# Designing a minibinder against a plasmid maintenance system killer

The target is the plasmid maintenance system killer from Bdellovibrionales.

Target sequence: MIKDFSNKLASDLYHKGSCKGLPRQYWLRAIHLLEVMDAVESFEELKRQGFPPSVRLHPLAGKRKGEWAIDIHKISGWRITFRFEQSEFVDVKVEDYH

Starting binder: GLTPREHEEMLVRQFKKLKKLTLADIKRTKRKIAATKGKVDKKKLKDLLKIYQEDVPIVKQRIARHQRLAAAQ

Co-folded model of the target and the binder:
């Protein structure tokens, strides 16, 4: 389950089905991933989702150690990041990384 | 704010709009592929087409889910 969002982009996608900043071709993937995150009962259930190869779940390193990312599409550079704490996904956000 | 039912109904409308746009994007991308000569440019368009095609069953499932949630309110 998702406890909270840490940016407006992720929150608007989840609550409104739209956003500013993410190219529209990725909206449905991002929304689907967020809804899967909210529906699963554990992080292990999320890991067992059969995502296509362009959607990759992986930990972040360095100063972002403790965060995880799901690539919305590897070519785009857009991803969902989060922490998993107290059986919930926290600080969920959508970002463009390079 | 919206009641829970109204929120689910808003999402149904939004996903129906996104489905319509996705179907249009599929048609447009297929036409661009047919008009493109370069192998590299054609592959980029085919990758984009695959994204849109994968979105169709997803958006259909989202519409059905939110319709059920609206009816359960």
């Amino acid at each position: 389950m998702i406890k909270d969002f840490s940016n407006k982009l992720a929150s608007d996608l989840y609550h409104k089905g739209s956003c500013k900043g993410l190219p529209r071709q990725y909206w449905l993937r991002a929304i689907h991933l967020l809804e899967v995150m909210d529906a699963v009962e554990s992080f292990e259930e999320l890991k067992r989702q059969g995502f296509p190869p362009s959607v990759r779940l992986h930990p972040l390193a360095g100063k972002r150690k403790g965060e995880w990312a799901i690539d919305i599409h590897k070519i785009s550079g857009w991803r969902i990041t989060f922490r998993f704490e107290q059986s919930e996904f926290v600080d969920v956000k959508v970002e463009d990384y390079h | 704010g919206l009641t829970p039912r109204e929120h689910e109904e808003m999402l149904v409308r939004q996903f129906k709009k996104l489905k319509k746009l996705t179907l249009a994007d599929i048609k447009r991308t297929k036409r661009k592929i047919a008009a493109t000569k370069g192998k590299v440019d054609k592959k980029k368009l085919k990758d984009l087409l695959k994204i849109y095609q994968e979105d169709v069953p997803i958006v259909k499932q989202r519409i059905a889910r939110h319709q059920r949630l609206a009816a359960a309110q």

Every verdict on binding comes from a modelled interface, so structures and outcomes alike are computed rather than measured.

## Variant 1

Problem: What does R28Q+D55W, one change in each binder helix, do?

Solution: It ranks far worse, with no reliable pose. Binder Arg28 sat near the like-charged target Arg24, and binder Asp55 touched target Leu28. Glutamine should ease the repulsion while tryptophan may crowd the interface, but their effects cannot be separated.

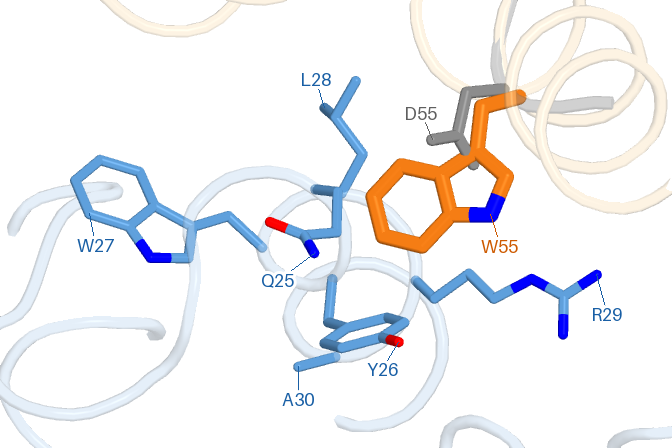
D55W laid onto the earlier pose near target Gln25, Leu28 and Arg29, with the old side chain gray, the new one orange and target residues blue. The close-ups each come from a single predicted structure, whose polar contacts are dashed; the text goes by what most predictions agree on, which may be fewer bonds.

## Variant 2

Problem: How does D25E, in the first helix, fare?

Solution: Predicted affinity falls sharply. Binder Asp25 formed a salt bridge with target Arg24. Glutamate keeps the charge, yet the model cannot place the binder confidently, suggesting that length matters too.

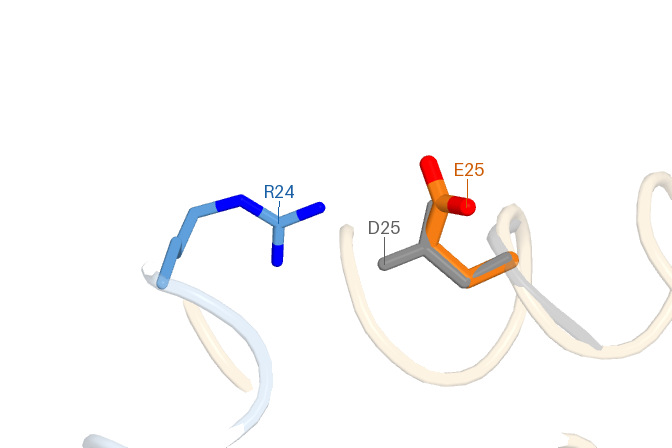
D25E overlaid on the earlier pose, with target Arg24.

## Variant 3

Problem: What follows from I51Y+V59L in the second helix?

Solution: The pair is predicted to destabilize the complex greatly. Binder Ile51 rested against target His73, and binder Val59 against target Leu28. Both replacements are larger and may not fit; the pose becomes uncertain.

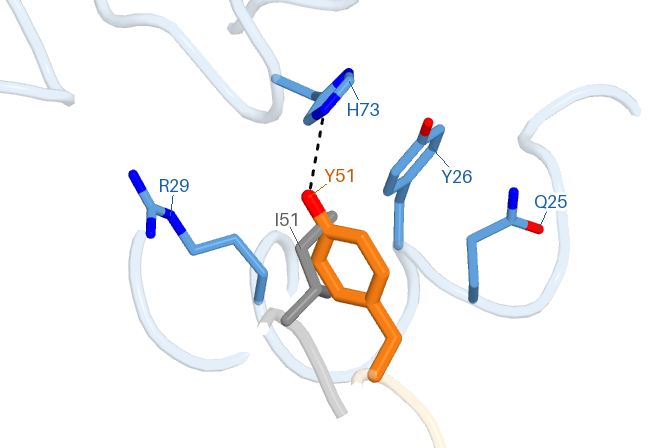
I51Y with target Gln25, Tyr26, Arg29 and His73.

## Variant 4

Problem: What happens with E54Q in the second helix?

Solution: The modelled interaction gets weaker. Binder Glu54 paired with target Arg29, whereas neutral glutamine finds no lasting partner. The lost salt bridge is a likely cause, though binder Gln14 also lets go of target Gly17.

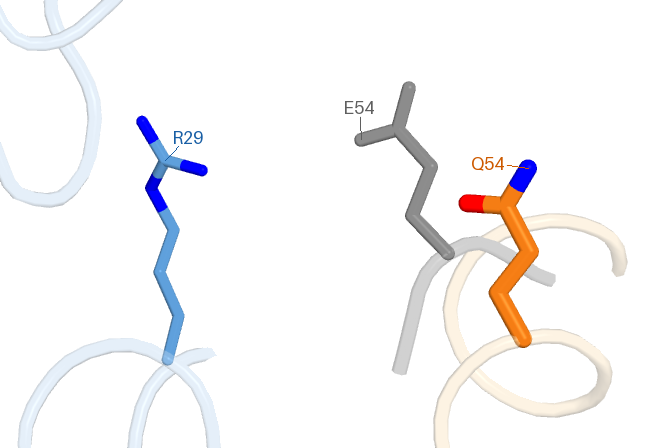
E54Q beside target Arg29.

## Variant 5

Problem: How does the first helix take Q14R+F15I?

Solution: Predicted binding is greatly reduced, and no trustworthy pose emerges. Binder Gln14 hydrogen-bonded to the backbone of target Gly17, while binder Phe15 covered target Leu28 and Ile31. Either a positive charge near target Lys16 or the missing aromatic ring could be responsible.

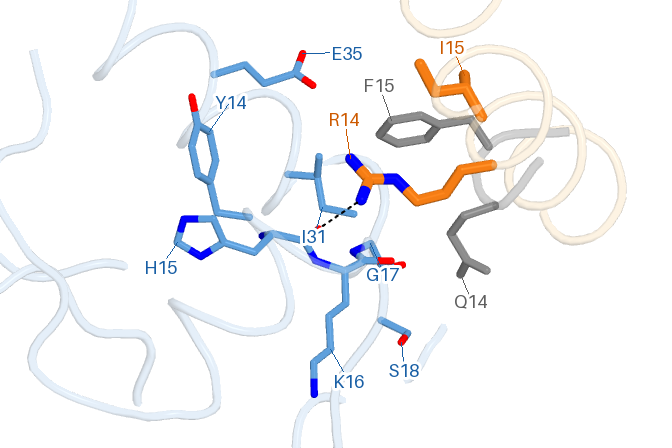
Q14R+F15I with target Lys16, Gly17, Ile31 and Glu35.

## Variant 6

Problem: Where does Q14N+D55N, spanning both helices, rank?

Solution: It ranks better and becomes the best design so far. The shorter binder Asn14 trades its backbone hydrogen bond for packing on target Lys16 and Gly17. Binder Asn55 still touches target Leu28, a greasy neighbor that may prefer an uncharged partner.

The pose shifts: binder Lys17 gains a hydrogen bond to the backbone of target Lys16, while binder Glu54 loses its salt bridge. Neither change can be credited alone.

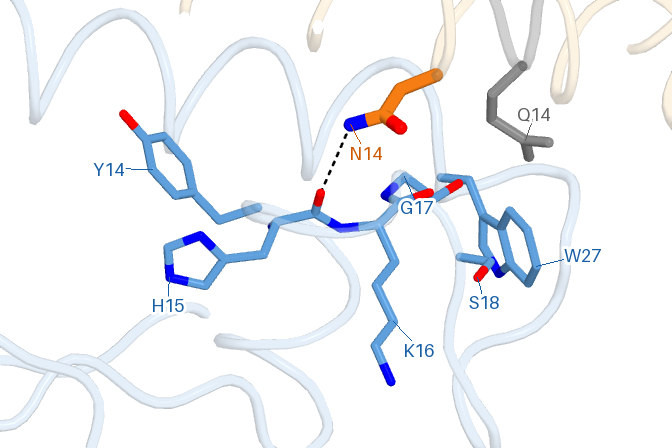
Q14N with target His15, Lys16 and Gly17.

## Variant 7

Problem: What does N55L+I58Y do in the second helix?

Solution: The modelled interaction gets much weaker. Binder Asn55 and Ile58 both leaned on target Leu28. Their replacements leave the binder without a dependable pose, perhaps because leucine lacks a polar group or tyrosine needs too much room.

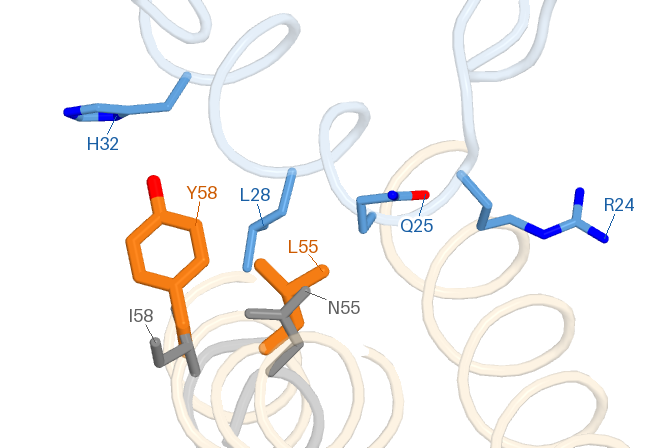
N55L+I58Y overlaid on the earlier pose, with target Arg24, Gln25, Leu28 and His32.

## Variant 8

Problem: How does H7F+N14L, in the first helix, compare?

Solution: It ranks far worse. Binder Phe7 touches target Tyr14 as the histidine did, and binder Leu14 keeps target Gly17 but swaps Lys16 for Ile31. Both changes remove hydrogen-bonding groups, which may matter beside exposed target backbone.

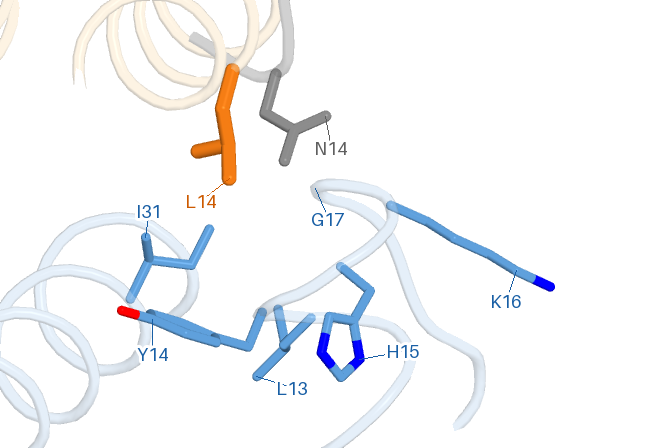
N14L with target Lys16, Gly17 and Ile31.

## Variant 9

Problem: What is the effect of K17Y in the first helix?

Solution: Predicted affinity drops steeply, and the pose is unresolved. Binder Lys17 hydrogen-bonded to the backbone of target Lys16, a reach that a rigid tyrosine ring probably cannot reproduce.

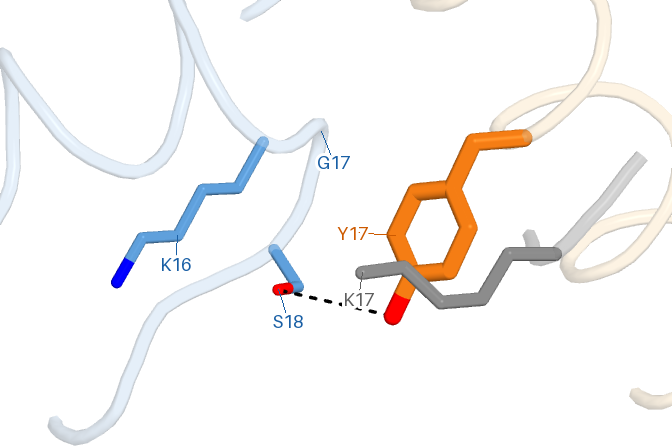
K17Y near target Lys16, Gly17 and Ser18.

## Variant 10

Problem: What comes of L21I in the first helix?

Solution: Predicted binding is improved, making this the best design so far. Binder Leu21 lay against target Arg24 and Trp27, which isoleucine only grazes. Some contacts elsewhere vanish too, so the contacts do not explain the gain.

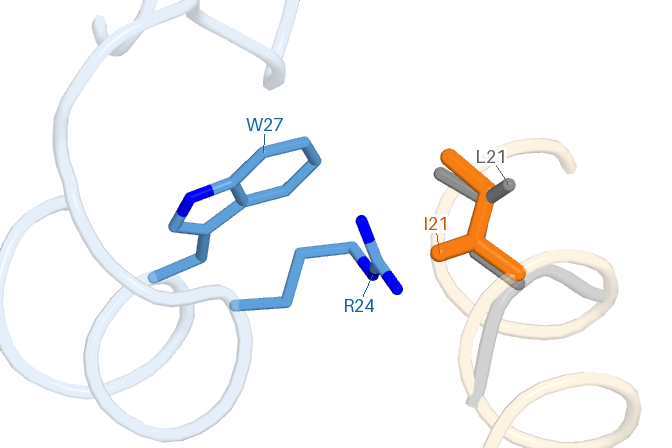
L21I with target Arg24 and Trp27.

## Variant 11

Problem: How does I51S, in the second helix, fare?

Solution: It is predicted to destabilize the complex severely. Binder Ile51 now sits against target Gln25, which serine hardly reaches. Serine also offers little nonpolar surface, a possible reason for the loss.

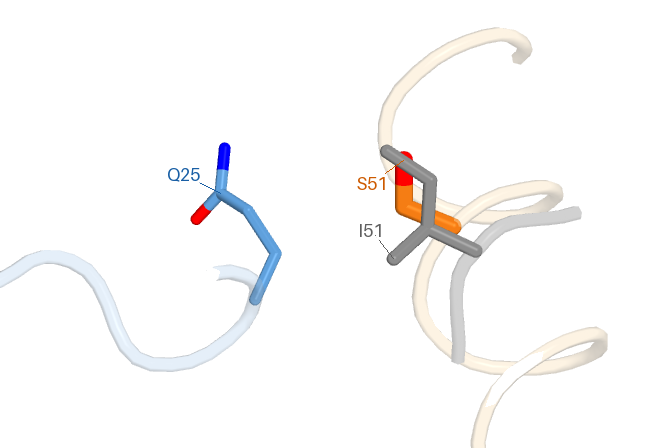
I51S beside target Gln25.

## Variant 12

Problem: And what about I51T?

Solution: Predicted binding is essentially unchanged, and Ile51 stays. Threonine has as little contact with target Gln25 as serine, so that contact cannot explain the difference. Threonine's branching near the backbone, shared with isoleucine, may be what counts.

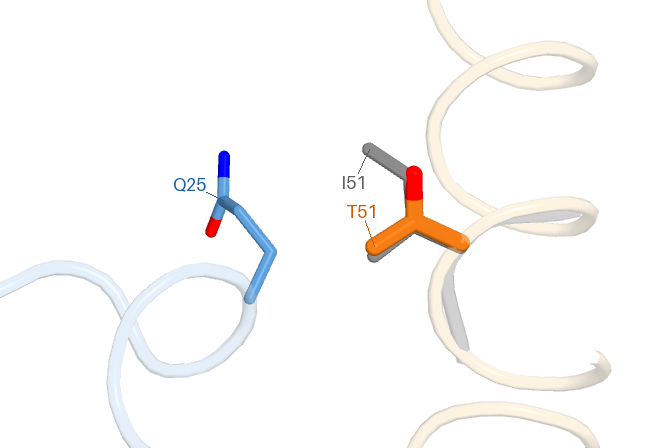
I51T beside target Gln25.

## Variant 13

Problem: What happens when the first helix carries N14W+D25H?

Solution: Predicted affinity falls a long way, with no credible pose. Binder Asn14 was hydrogen-bonding to the backbone of target His15, and binder Asp25 paired with target Arg24. Tryptophan's bulk, the lost negative charge or both could be at fault.

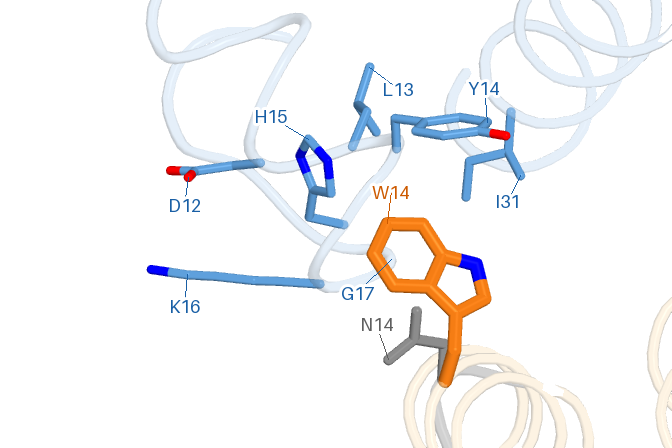
N14W laid onto the earlier pose, with target His15, Lys16, Gly17 and Ile31.

## Variant 14

Problem: Where does L48M+R62H, in the second helix, rank?

Solution: It ranks about level and is not carried forward. Binder Met48 touches target Gln25 as leucine did. Binder His62 gives up arginine's salt bridge to target Glu35 and settles against target Leu28 and His32, hinting that the bridge is replaceable.

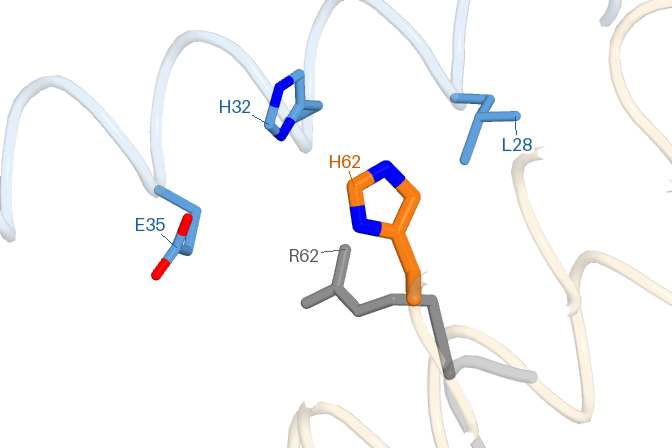
R62H with target Leu28, His32 and Glu35.

## Variant 15

Problem: What does D25Y do in the first helix?

Solution: Predicted binding is sharply reduced, and the placement turns uncertain. Tyrosine cannot make the salt bridge that binder Asp25 formed with target Arg24. Together with the glutamate and histidine variants, this suggests a need for both short length and negative charge.

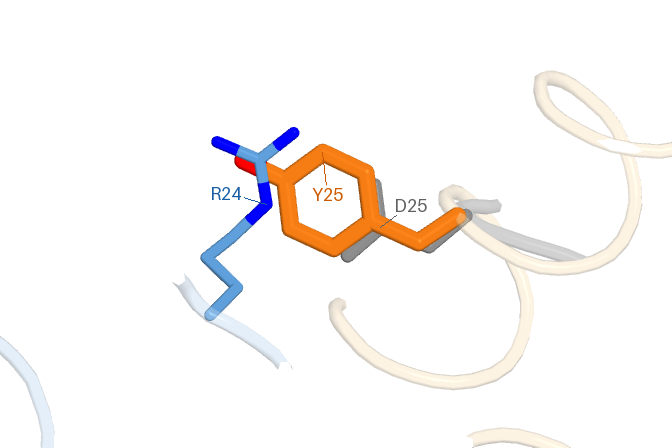
D25Y overlaid on the earlier pose, with target Arg24.

## Variant 16

Problem: What follows from R62L in the second helix?

Solution: The modelled interaction gets much stronger, and this becomes the best design so far. Binder Leu62 exchanges the salt bridge to target Glu35 for packing on target Ile31, plausibly a better match for this hydrophobic patch.

The pose shifts as well. Binder His7 and Asn14 now hydrogen-bond to the backbone of target His15 and Lys16, respectively, and binder Leu11 meets target Lys16.

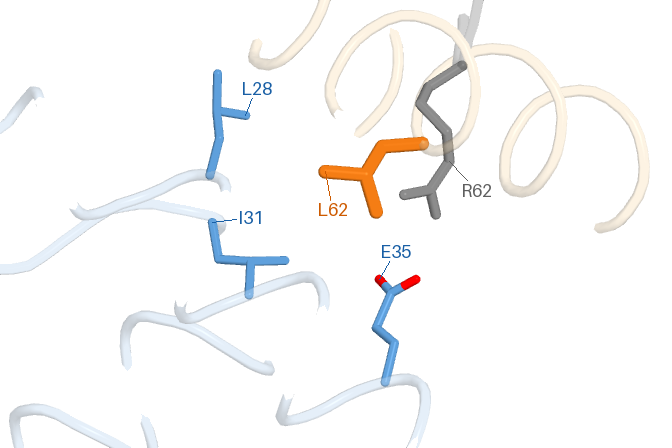
R62L with target Leu28, Ile31 and Glu35.

## Variant 17

Problem: How does L11A, in the first helix, compare?

Solution: It ranks worse. Binder Leu11 lay along target Lys16, while alanine holds no stable contact. The backbone hydrogen bonds from binder His7 and Asn14 also disappear, so leucine probably helps position them.

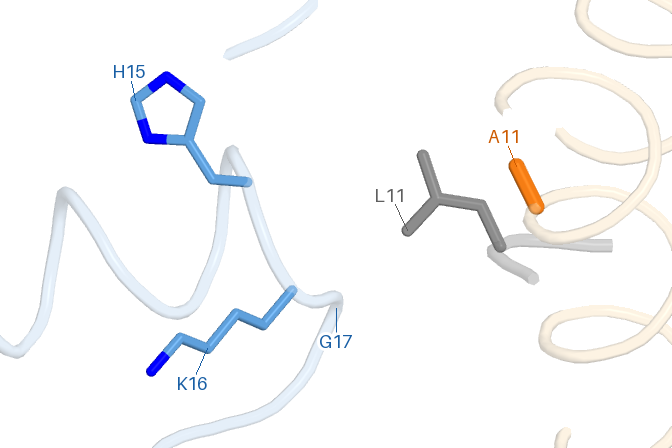
L11A near target His15, Lys16 and Gly17.

## What the predictions favor

The best design overall is variant 16, carrying Q14N+L21I+D55N+R62L. It ranks far better than the start and has a confidently predicted interface.

Final binder: GLTPREHEEMLVRNFKKLKKITLADIKRTKRKIAATKGKVDKKKLKDLLKIYQENVPIVKQLIARHQRLAAAQ

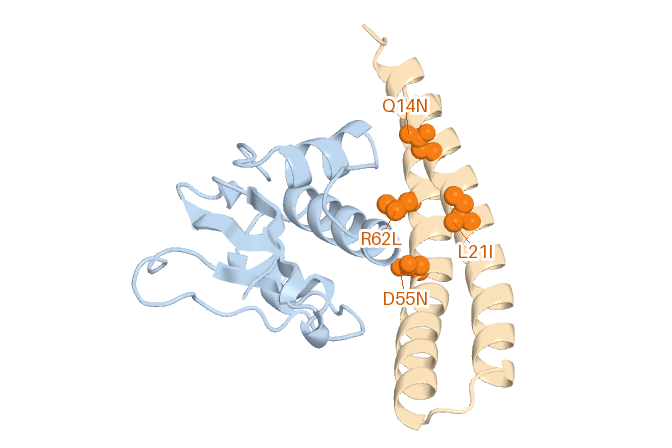
The final complex, with the target pale blue, the binder pale orange and side chains that differ from the start as orange spheres.

Along target His15 to Gly17, the predictions favor hydrogen-bonding side chains, binder His7 and Asn14, supported by Leu11. They also prefer lysine to tyrosine at binder position 17.

Target Trp27, Leu28 and Ile31 suit hydrophobic partners: binder Phe15, Leu18, Ile58, Val59 and Leu62, with that last leucine giving the clearest single gain. Target Gln25 is cradled by binder Leu48, Ile51 and Tyr52, and its backbone hydrogen-bonds to binder Asn55. Target Glu35 finds polar partners in binder Arg65 and His66.

The predictions also favor isoleucine at binder position 21 and aspartate at 25, although neither makes a firm contact in the final pose. They argue against shrinking binder Leu11, placing serine at 51, and introducing large aromatic side chains at the interface: every variant that added tyrosine, tryptophan or phenylalanine ranked far worse, though most carried a second change.